# Fitting a nanobody to the polar face of a cupin domain

An exposed patch of strands and loops poses a chemical problem: its polar groups are already satisfied by water, so a binder must replace the hydrogen bonds it displaces while covering what little nonpolar surface is available. Here the patch belongs to a cupin type-2 domain-containing protein from the Terrabacteria group.

Target sequence: MILNSEAIKPFDFDGLSIRDFTATLNTSSSLAHIRVLPHTSHRRAWSKESDKYYYVISGQLQFVLDAVEYTLKAGDVCIVSQGHKFSYANTTETPVDLLLIHTPKFNIDAEIFDE

Starting nanobody: QVQLVESGGGLVQAGGSLRLSCAASGNIRRILWSGWYRQTPGSQRELVATINFAADTTAGNTNYVDSVKGRFTISGDNAKNTVYLQMSSLKPEDTAVYYCNLFILELGGYYFENYWGQGTQVTVSS

Computed backbone of the complex, before any changes:
Amino acid sequence: MILNSEAIKPFDFDGLSIRDFTATLNTSSSLAHIRVLPHTSHRRAWSKESDKYYYVISGQLQFVLDAVEYTLKAGDVCIVSQGHKFSYANTTETPVDLLLIHTPKFNIDAEIFDE
Amino acid sequence: QVQLVESGGGLVQAGGSLRLSCAASGNIRRILWSGWYRQTPGSQRELVATINFAADTTAGNTNYVDSVKGRFTISGDNAKNTVYLQMSSLKPEDTAVYYCNLFILELGGYYFENYWGQGTQVTVSS
């Protein structure tokens, strides 16, 4: 199966632009692209079910995992194991592009976000 | 809560120097990024200089608009939660209200937030 990125409409989540390639598919894992604009952040969150793999396609991302800061650049990966708390922000003046994998597949009912 | 105190503005003759300071206090773990902006009446706020403390350089990654390159220097001291704009060789066209913006990590360790100062007037007489 081939998915054309231009055929997958991105949606907004707290200022993040997310293109979810597997949203309508019956796959064992999820794959999405995220664009993070300058000074945009992801709230603290964790998954009850899935490990998350954040691969930096381009740019530089400030990532917090278990209250420890990391600076990720293109080619780096952050693995957020199930139950571990994370947040992130783009502290630069250019967009950051991320690839996000969930395994098992993303389940909205298993996602916990800070309010 | 984070509070910003801007200082160092005022009246100066052309060719003179000023040092602006932007000090943060309260619920702050560290400054990740800062920008100085300026605004004249009837214009939009203009970015002047930036510093990125989350870059992989120890001195930070700085950028300047062309009109201030070589005359202005942005710097910071995260031990004091303070950012500076050193302005030299000042010109009448540098007359504006200068605003500090900080992008910070809060004490809880997960939350990122922008804070703006109230502005400080810089007036350069000919």

Computation, rather than experiment, supplies every structure and every verdict on whether binding rises, falls or holds. Each variant is built on the incumbent, the best design so far, and compared with it. Numbering is sequential along each chain, and residues belong to the binder unless marked as the target's.

## Ala54 to Leu, Phe112 to Asn

In CDR2, Ala54 touches target Thr91 and hydrogen-bonds through its backbone to target Thr71. In CDR3, Phe112 lies against target Ser41, Gln62, Val64, Ser87, Tyr88 and Ala89. The pair is predicted to weaken binding greatly, and no reliable pose emerges. A small amide probably cannot cover the ring's broad footprint.

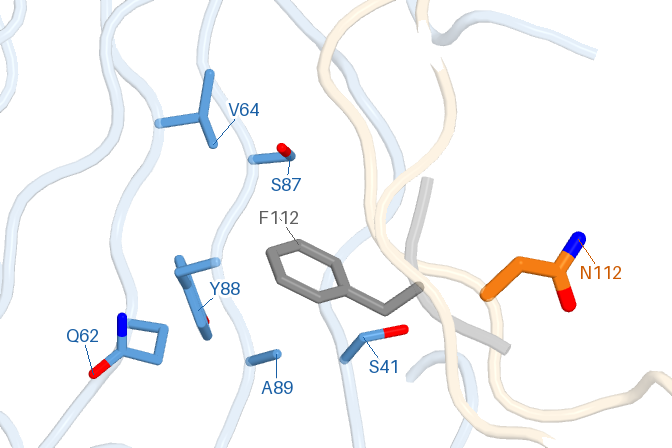
Phe112 to Asn, with the old side chain gray, the new one orange and target residues, including Val64 and Tyr88, blue. Throughout, dashed lines are the polar contacts of just the one model drawn; the text follows the consensus of the predictions, so the two can differ.

## Ala55 to Tyr, Asn114 to Ser

Ala55 in CDR2 grazes target Gln60, and Asn114 in CDR3 grazes target His39. Computed binding is essentially unchanged, so the incumbent stays. Tyr55 rests on target Gln60 and Thr71, while Ser114 has no lasting contact. Extra contact need not bring a benefit.

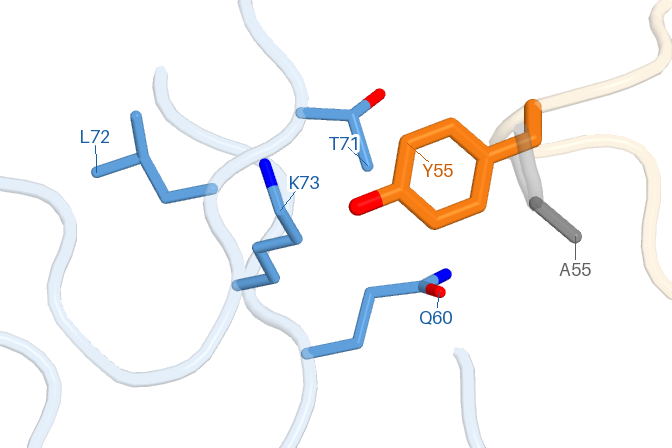
Ala55 to Tyr beside target Gln60 and Thr71.

## Arg29 to Gly, Tyr110 to Leu

Arg29 in CDR1 and Tyr110 in CDR3 both hydrogen-bond to the backbone of target Ala67. Tyr110 also covers a patch including target Arg44, Val64 and Ser87. Computed binding goes down sharply, with no credible pose. Removing both bonds may release that target loop.

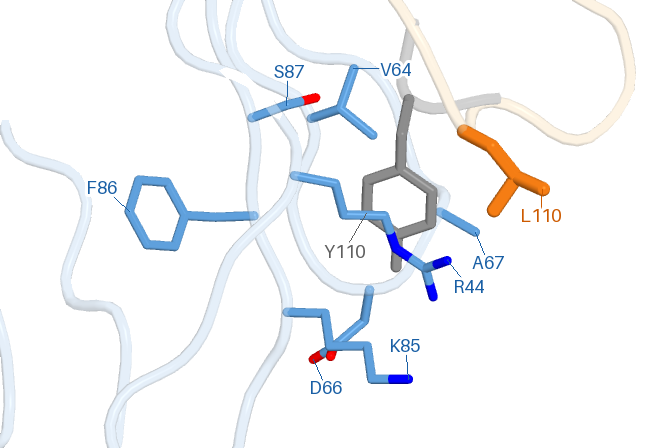
Tyr110 to Leu among target Arg44, Val64, Ala67 and Ser87.

## Leu105 to Phe, Gly109 to Lys

Within CDR3, Leu105 leans on target Glu69, and Gly109 just reaches target Val64. These replacements are predicted to diminish binding severely. The binder cannot be placed with confidence, perhaps because the added bulk distorts its loop.

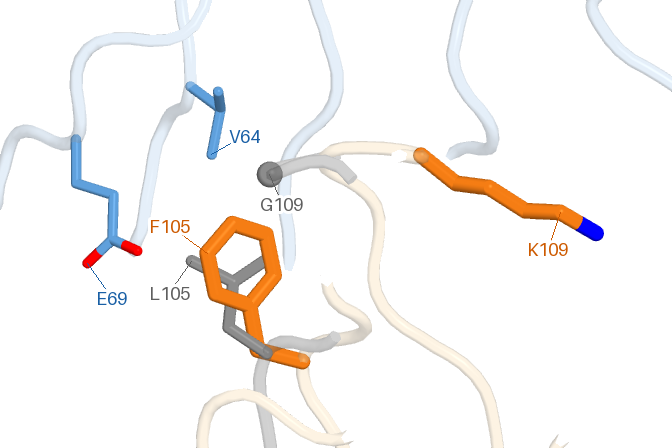
Leu105 to Phe and Gly109 to Lys near target Val64 and Glu69.

## Arg29 to Ile, Asn52 to Ser

Arg29 bonds to the backbone of target Ala67, while Asn52 in CDR2 brushes target Gln60, Thr91 and Thr92. Computed binding falls steeply, leaving no dependable pose. Isoleucine cannot supply arginine's side-chain hydrogen bond, though either replacement could be responsible.

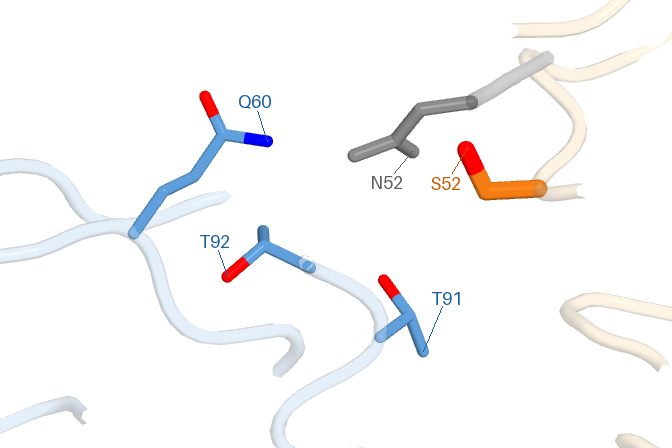
Asn52 to Ser near target Gln60, Thr91 and Thr92.

## Ala55 to Gly, Phe103 to Leu

Ala55 skims target Gln60, and Phe103 in CDR3 presses on target His39, Ala89 and Thr91. This variant is predicted to strengthen binding and becomes the incumbent.

Gly55 has no steady partner, and Leu103 retains target Ala89 and Thr91. Trp33 shifts its packing from target Glu93 to target Thr91, and Thr50 gains a hydrogen bond to target Glu93, although Ala54 loses its bond. The smaller residues may let their neighbours settle differently.

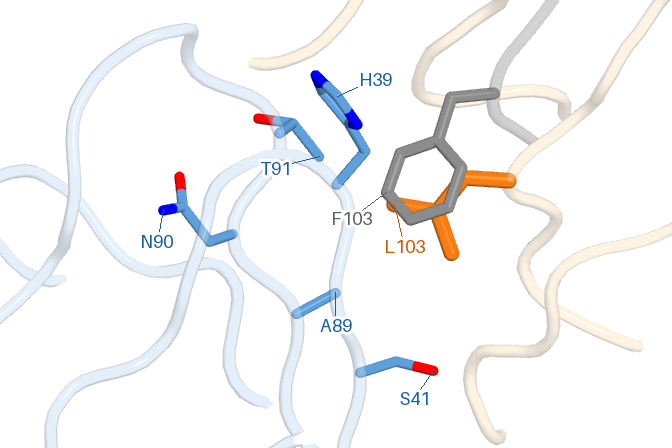
Phe103 to Leu beside target His39, Ala89 and Thr91.

## Leu103 to Ser, Gly109 to Glu

Leu103 covers target Ala89 and Thr91, while the Gly109 backbone now bonds to target Arg44. Computed binding drops heavily, and the pose is uncertain. Serine offers little nonpolar surface, and glutamate may disfavour a backbone shape open to glycine.

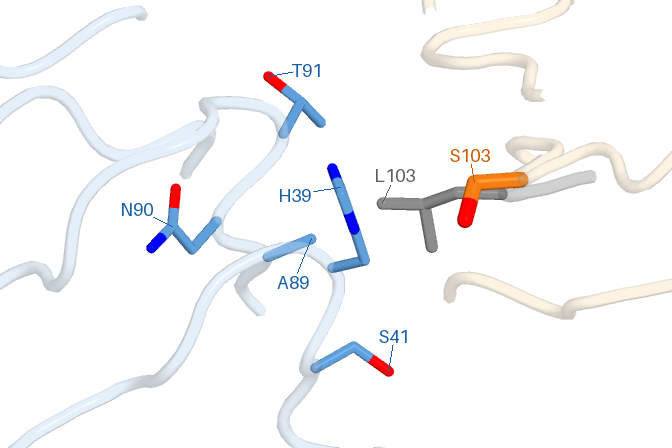
Leu103 to Ser beside target His39, Ala89 and Thr91.

## Thr50 to Lys, Asn52 to Ala

In CDR2, Thr50 hydrogen-bonds to target Glu93, and Asn52 to both the backbone and side chain of target Thr91. The variant is predicted to weaken binding markedly and yields no trustworthy pose. A positive charge near glutamate apparently cannot make up for disturbing these short polar links.

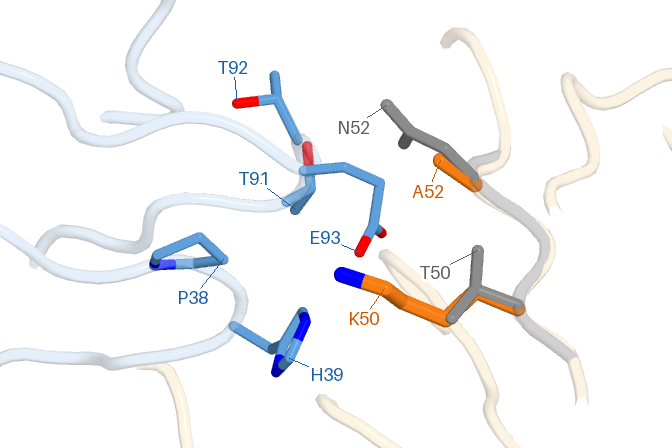
Thr50 to Lys and Asn52 to Ala, laid onto the earlier pose, near target Thr91 and Glu93.

## Leu32 to Met, Phe112 to Leu

Leu32 in CDR1 touches target Gln62 and Thr91, while Phe112 spans the target strands carrying Val64 and Tyr88. Computed binding goes far down. Met32 turns to target Glu69, and Leu112 packs against only target Val64 and Tyr88. The shrunken footprint suggests that hydrophobicity alone is insufficient at position 112.

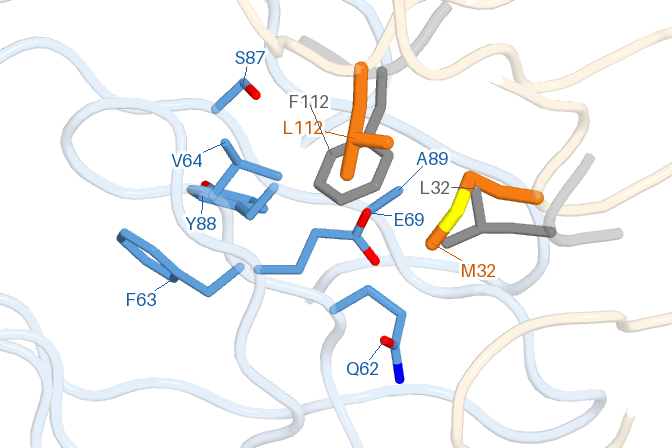
Leu32 to Met and Phe112 to Leu with target Val64, Glu69 and Tyr88.

## Trp33 to His, Asn114 to Gln

Trp33 in CDR1 lies on target His39 and Thr91 and bonds to target Glu93. Asn114 bonds to the backbone of target His39. The replacements are predicted to diminish binding. Both new residues keep those partners, but Leu103 and Phe112 lose contacts, hinting at a poorer fit nearby.

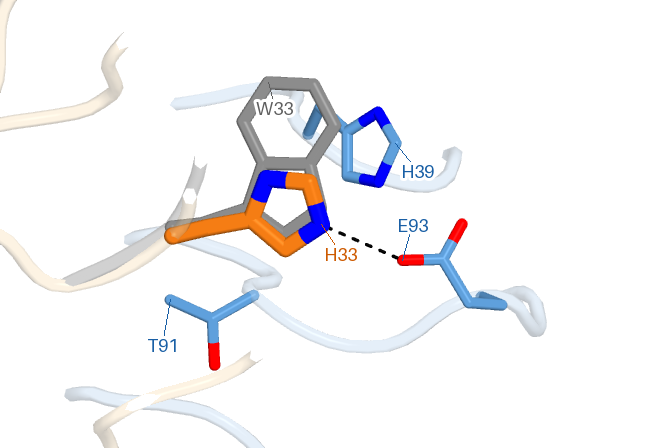
Trp33 to His with target His39, Thr91 and Glu93.

## Ala54 to Val, Leu103 to Phe

Ala54 meets target Gln62 and Thr91, and Leu103 meets target Ala89 and Thr91. Computed binding goes down. Val54 keeps only target Thr91, the restored ring regains target His39, and Thr50 loses target Glu93. This reversal supports a preference for leucine at 103, although Val54 may share the blame.

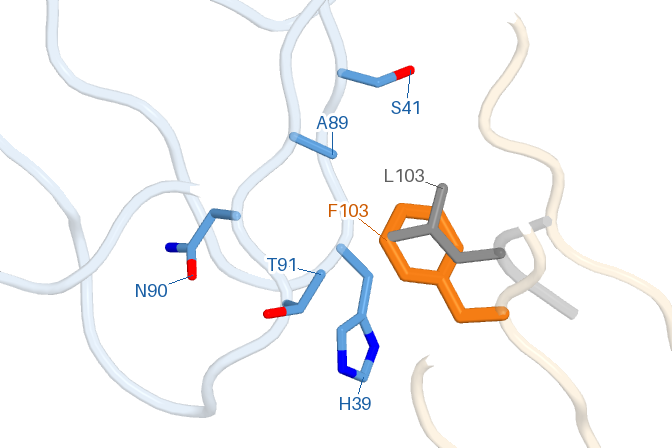
Leu103 to Phe beside target His39, Ala89 and Thr91.

## Leu32 to Ala, Tyr111 to Arg

Leu32 contacts target Gln62 and Thr91, while Tyr111 in CDR3 rests on target Arg44. Together the replacements are predicted to boost binding, and both are carried forward. Ala32 scarcely reaches target Thr91, while Arg111 forms a salt bridge with target Glu115. That charge pairing is a plausible contributor, though its effect is not isolated.

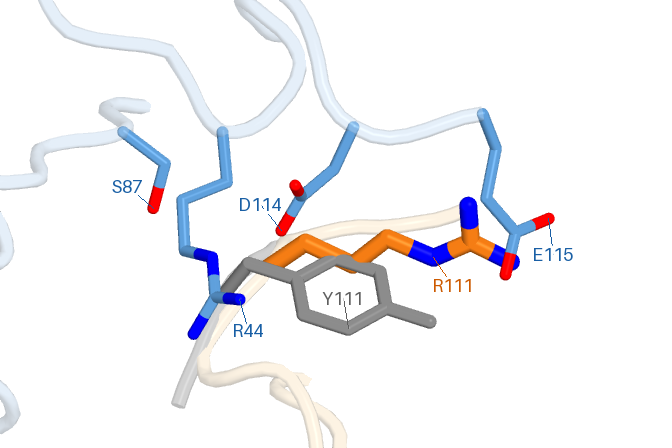
Tyr111 to Arg near target Arg44, Asp114 and Glu115.

## Asn52 to Asp, Ile104 to Val

Asn52 bonds to the backbone and side chain of target Thr91, whereas Ile104 in CDR3 has no stable target contact. Computed binding holds roughly level, and neither replacement is kept. Asp52 loses the backbone bond but retains the side-chain bond and packing, which may suffice.

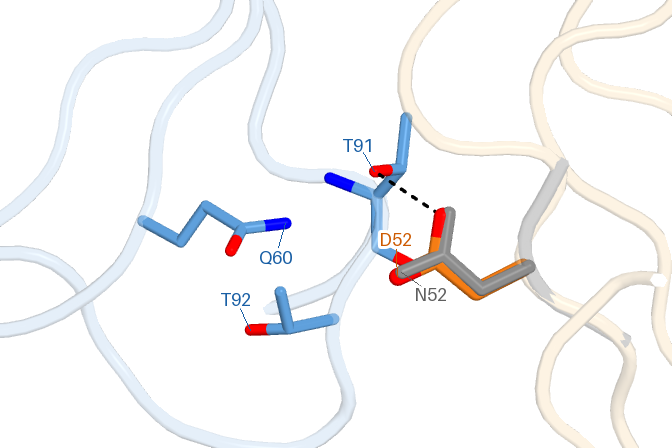
Asn52 to Asp near target Gln60, Thr91 and Thr92.

## Arg29 to Trp, Phe112 to Lys

Arg29 holds the backbone of target Ala67, and Phe112 covers target Ser41, Val64 and Ser87 through Ala89. Computed binding plunges. The nanobody adopts a different pose, with Trp29 against target Lys9 and Lys112 without a steady partner. Burying a charge in the ring's former seat is probably too costly.

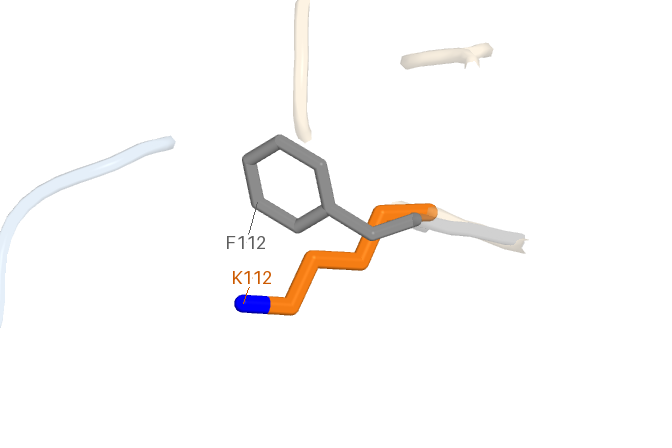
Phe112 to Lys, with the old binder laid onto the new pose and no target residue close enough to draw.

## Thr50 to Ile, Leu103 to Ser

In this incumbent, Thr50 touches target Glu93 and Leu103 touches target His39. The pair is predicted to weaken binding substantially. Ile50 reaches both target residues, but Ser103 disengages, and Trp33 and Asn52 lose their hydrogen bonds to target Glu93 and Thr91. The new packing seems a poor trade for that network.

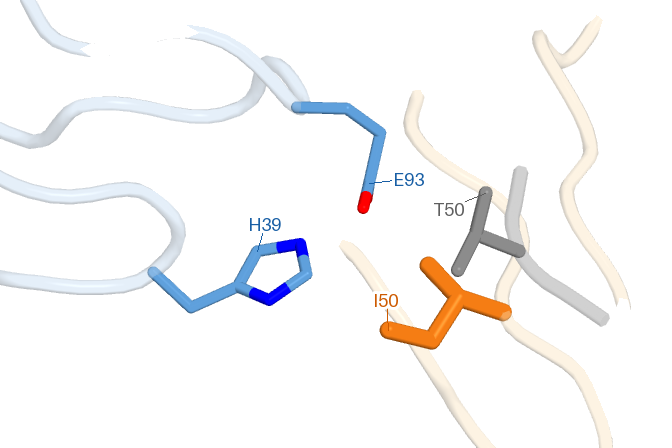
Thr50 to Ile beside target His39 and Glu93.

## Trp33 to Tyr, Asn52 to Ser

Trp33 engages target His39, Thr91 and Glu93, while Asn52 bonds to target Thr91. A large fall in computed binding follows. Tyr33 keeps tryptophan's partners, but Ser52 touches target Thr91 without hydrogen bonding. Serine may be too short, though the smaller ring could also matter.

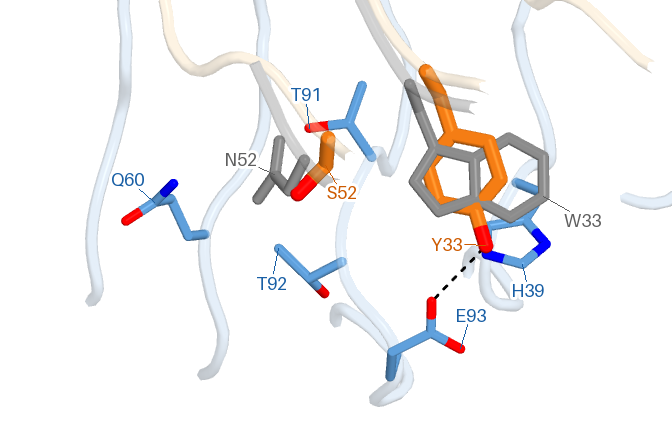
Trp33 to Tyr and Asn52 to Ser with target His39, Thr91 and Glu93.

## Asn52 to Asp, Tyr110 to Gly

Asn52 bonds to target Thr91. Tyr110 now packs against only target Ala67, with its backbone bonded to target Ser87. Computed binding goes up, making this variant the incumbent.

Asp52 keeps the side-chain bond to target Thr91, and Gly110 preserves the bond to target Ser87. Since Asp52 appeared earlier in a neutral pair, glycine is the likelier contributor, perhaps by easing the loop's geometry. The contacts alone do not explain the gain.

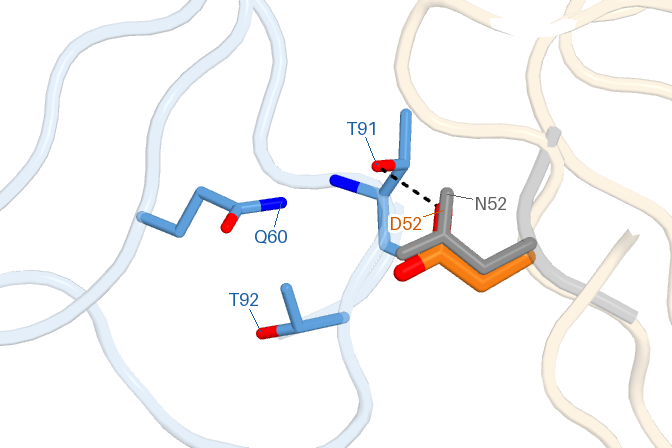
Asn52 to Asp beside target Gln60, Thr91 and Thr92.

## Arg30 to Lys, Leu105 to Phe

Arg30 in CDR1 forms a salt bridge with target Glu69, and Leu105 now sits on target Val64. The variant is predicted to diminish binding greatly. Both contacts survive, while Phe112 loses its packing against target Ser87. Crowding by Phe105 is possible, but such modest changes hardly account for the size of the drop.

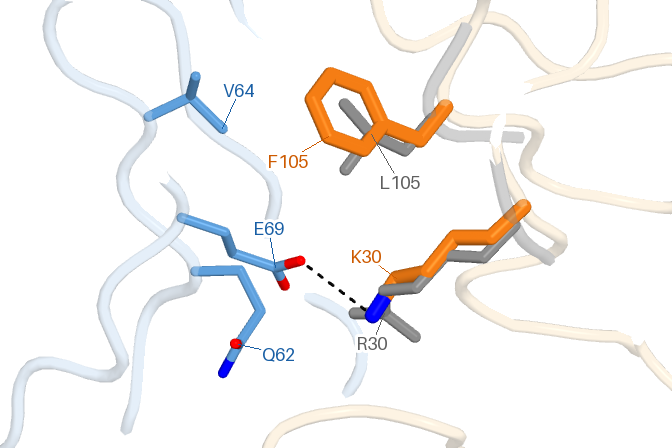
Arg30 to Lys and Leu105 to Phe near target Gln62, Val64 and Glu69.

## The resulting design

The best design overall carries Leu32 to Ala, Asn52 to Asp, Ala55 to Gly, Phe103 to Leu, Tyr110 to Gly and Tyr111 to Arg. It is predicted to bind far more strongly than the starting nanobody, and its interface is modelled with confidence.

Final sequence: QVQLVESGGGLVQAGGSLRLSCAASGNIRRIAWSGWYRQTPGSQRELVATIDFAGDTTAGNTNYVDSVKGRFTISGDNAKNTVYLQMSSLKPEDTAVYYCNLLILELGGGRFENYWGQGTQVTVSS

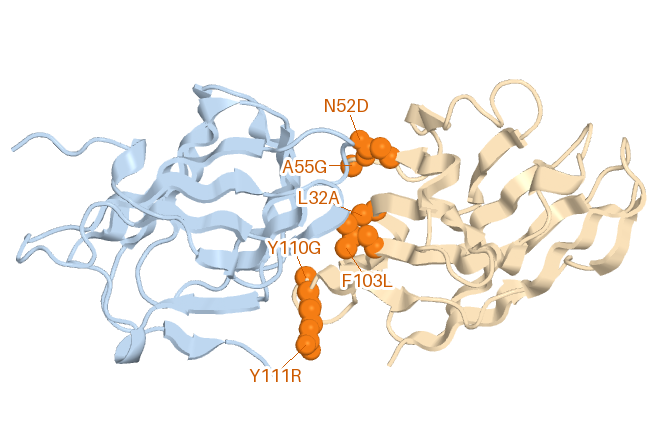
The final complex, with the target pale blue, the binder pale orange and side chains that differ from the start as orange spheres.

## What this target wants

The predictions favor an aromatic anchor, Phe112, over target Val64 and Ser87 through Ala89. They also favor Trp33 against target His39 and Thr91, donating a hydrogen bond to target Glu93. Compact polar residues complete that patch: threonine at 50 for target Glu93, and asparagine or aspartate at 52 for target Thr91. Medium-sized leucines suit positions 103 and 105.

Around these, the favored design uses Arg29 at the backbone of target Ala67, Arg30 at target Glu69, and Arg111 at target Glu115, where the final contact is a hydrogen bond to the target backbone. Gly109 and Gly110 reach target Arg44 and Ser87 through their own backbones and need no side chain to do so.

Because replacements come in pairs, the warnings for individual positions remain inferences. The predictions disfavor removing the ring at 112 or the arginine at 29, shrinking Trp33, placing serine at 52 or 103, enlarging Thr50 or either leucine, and adding a charged side chain at 109.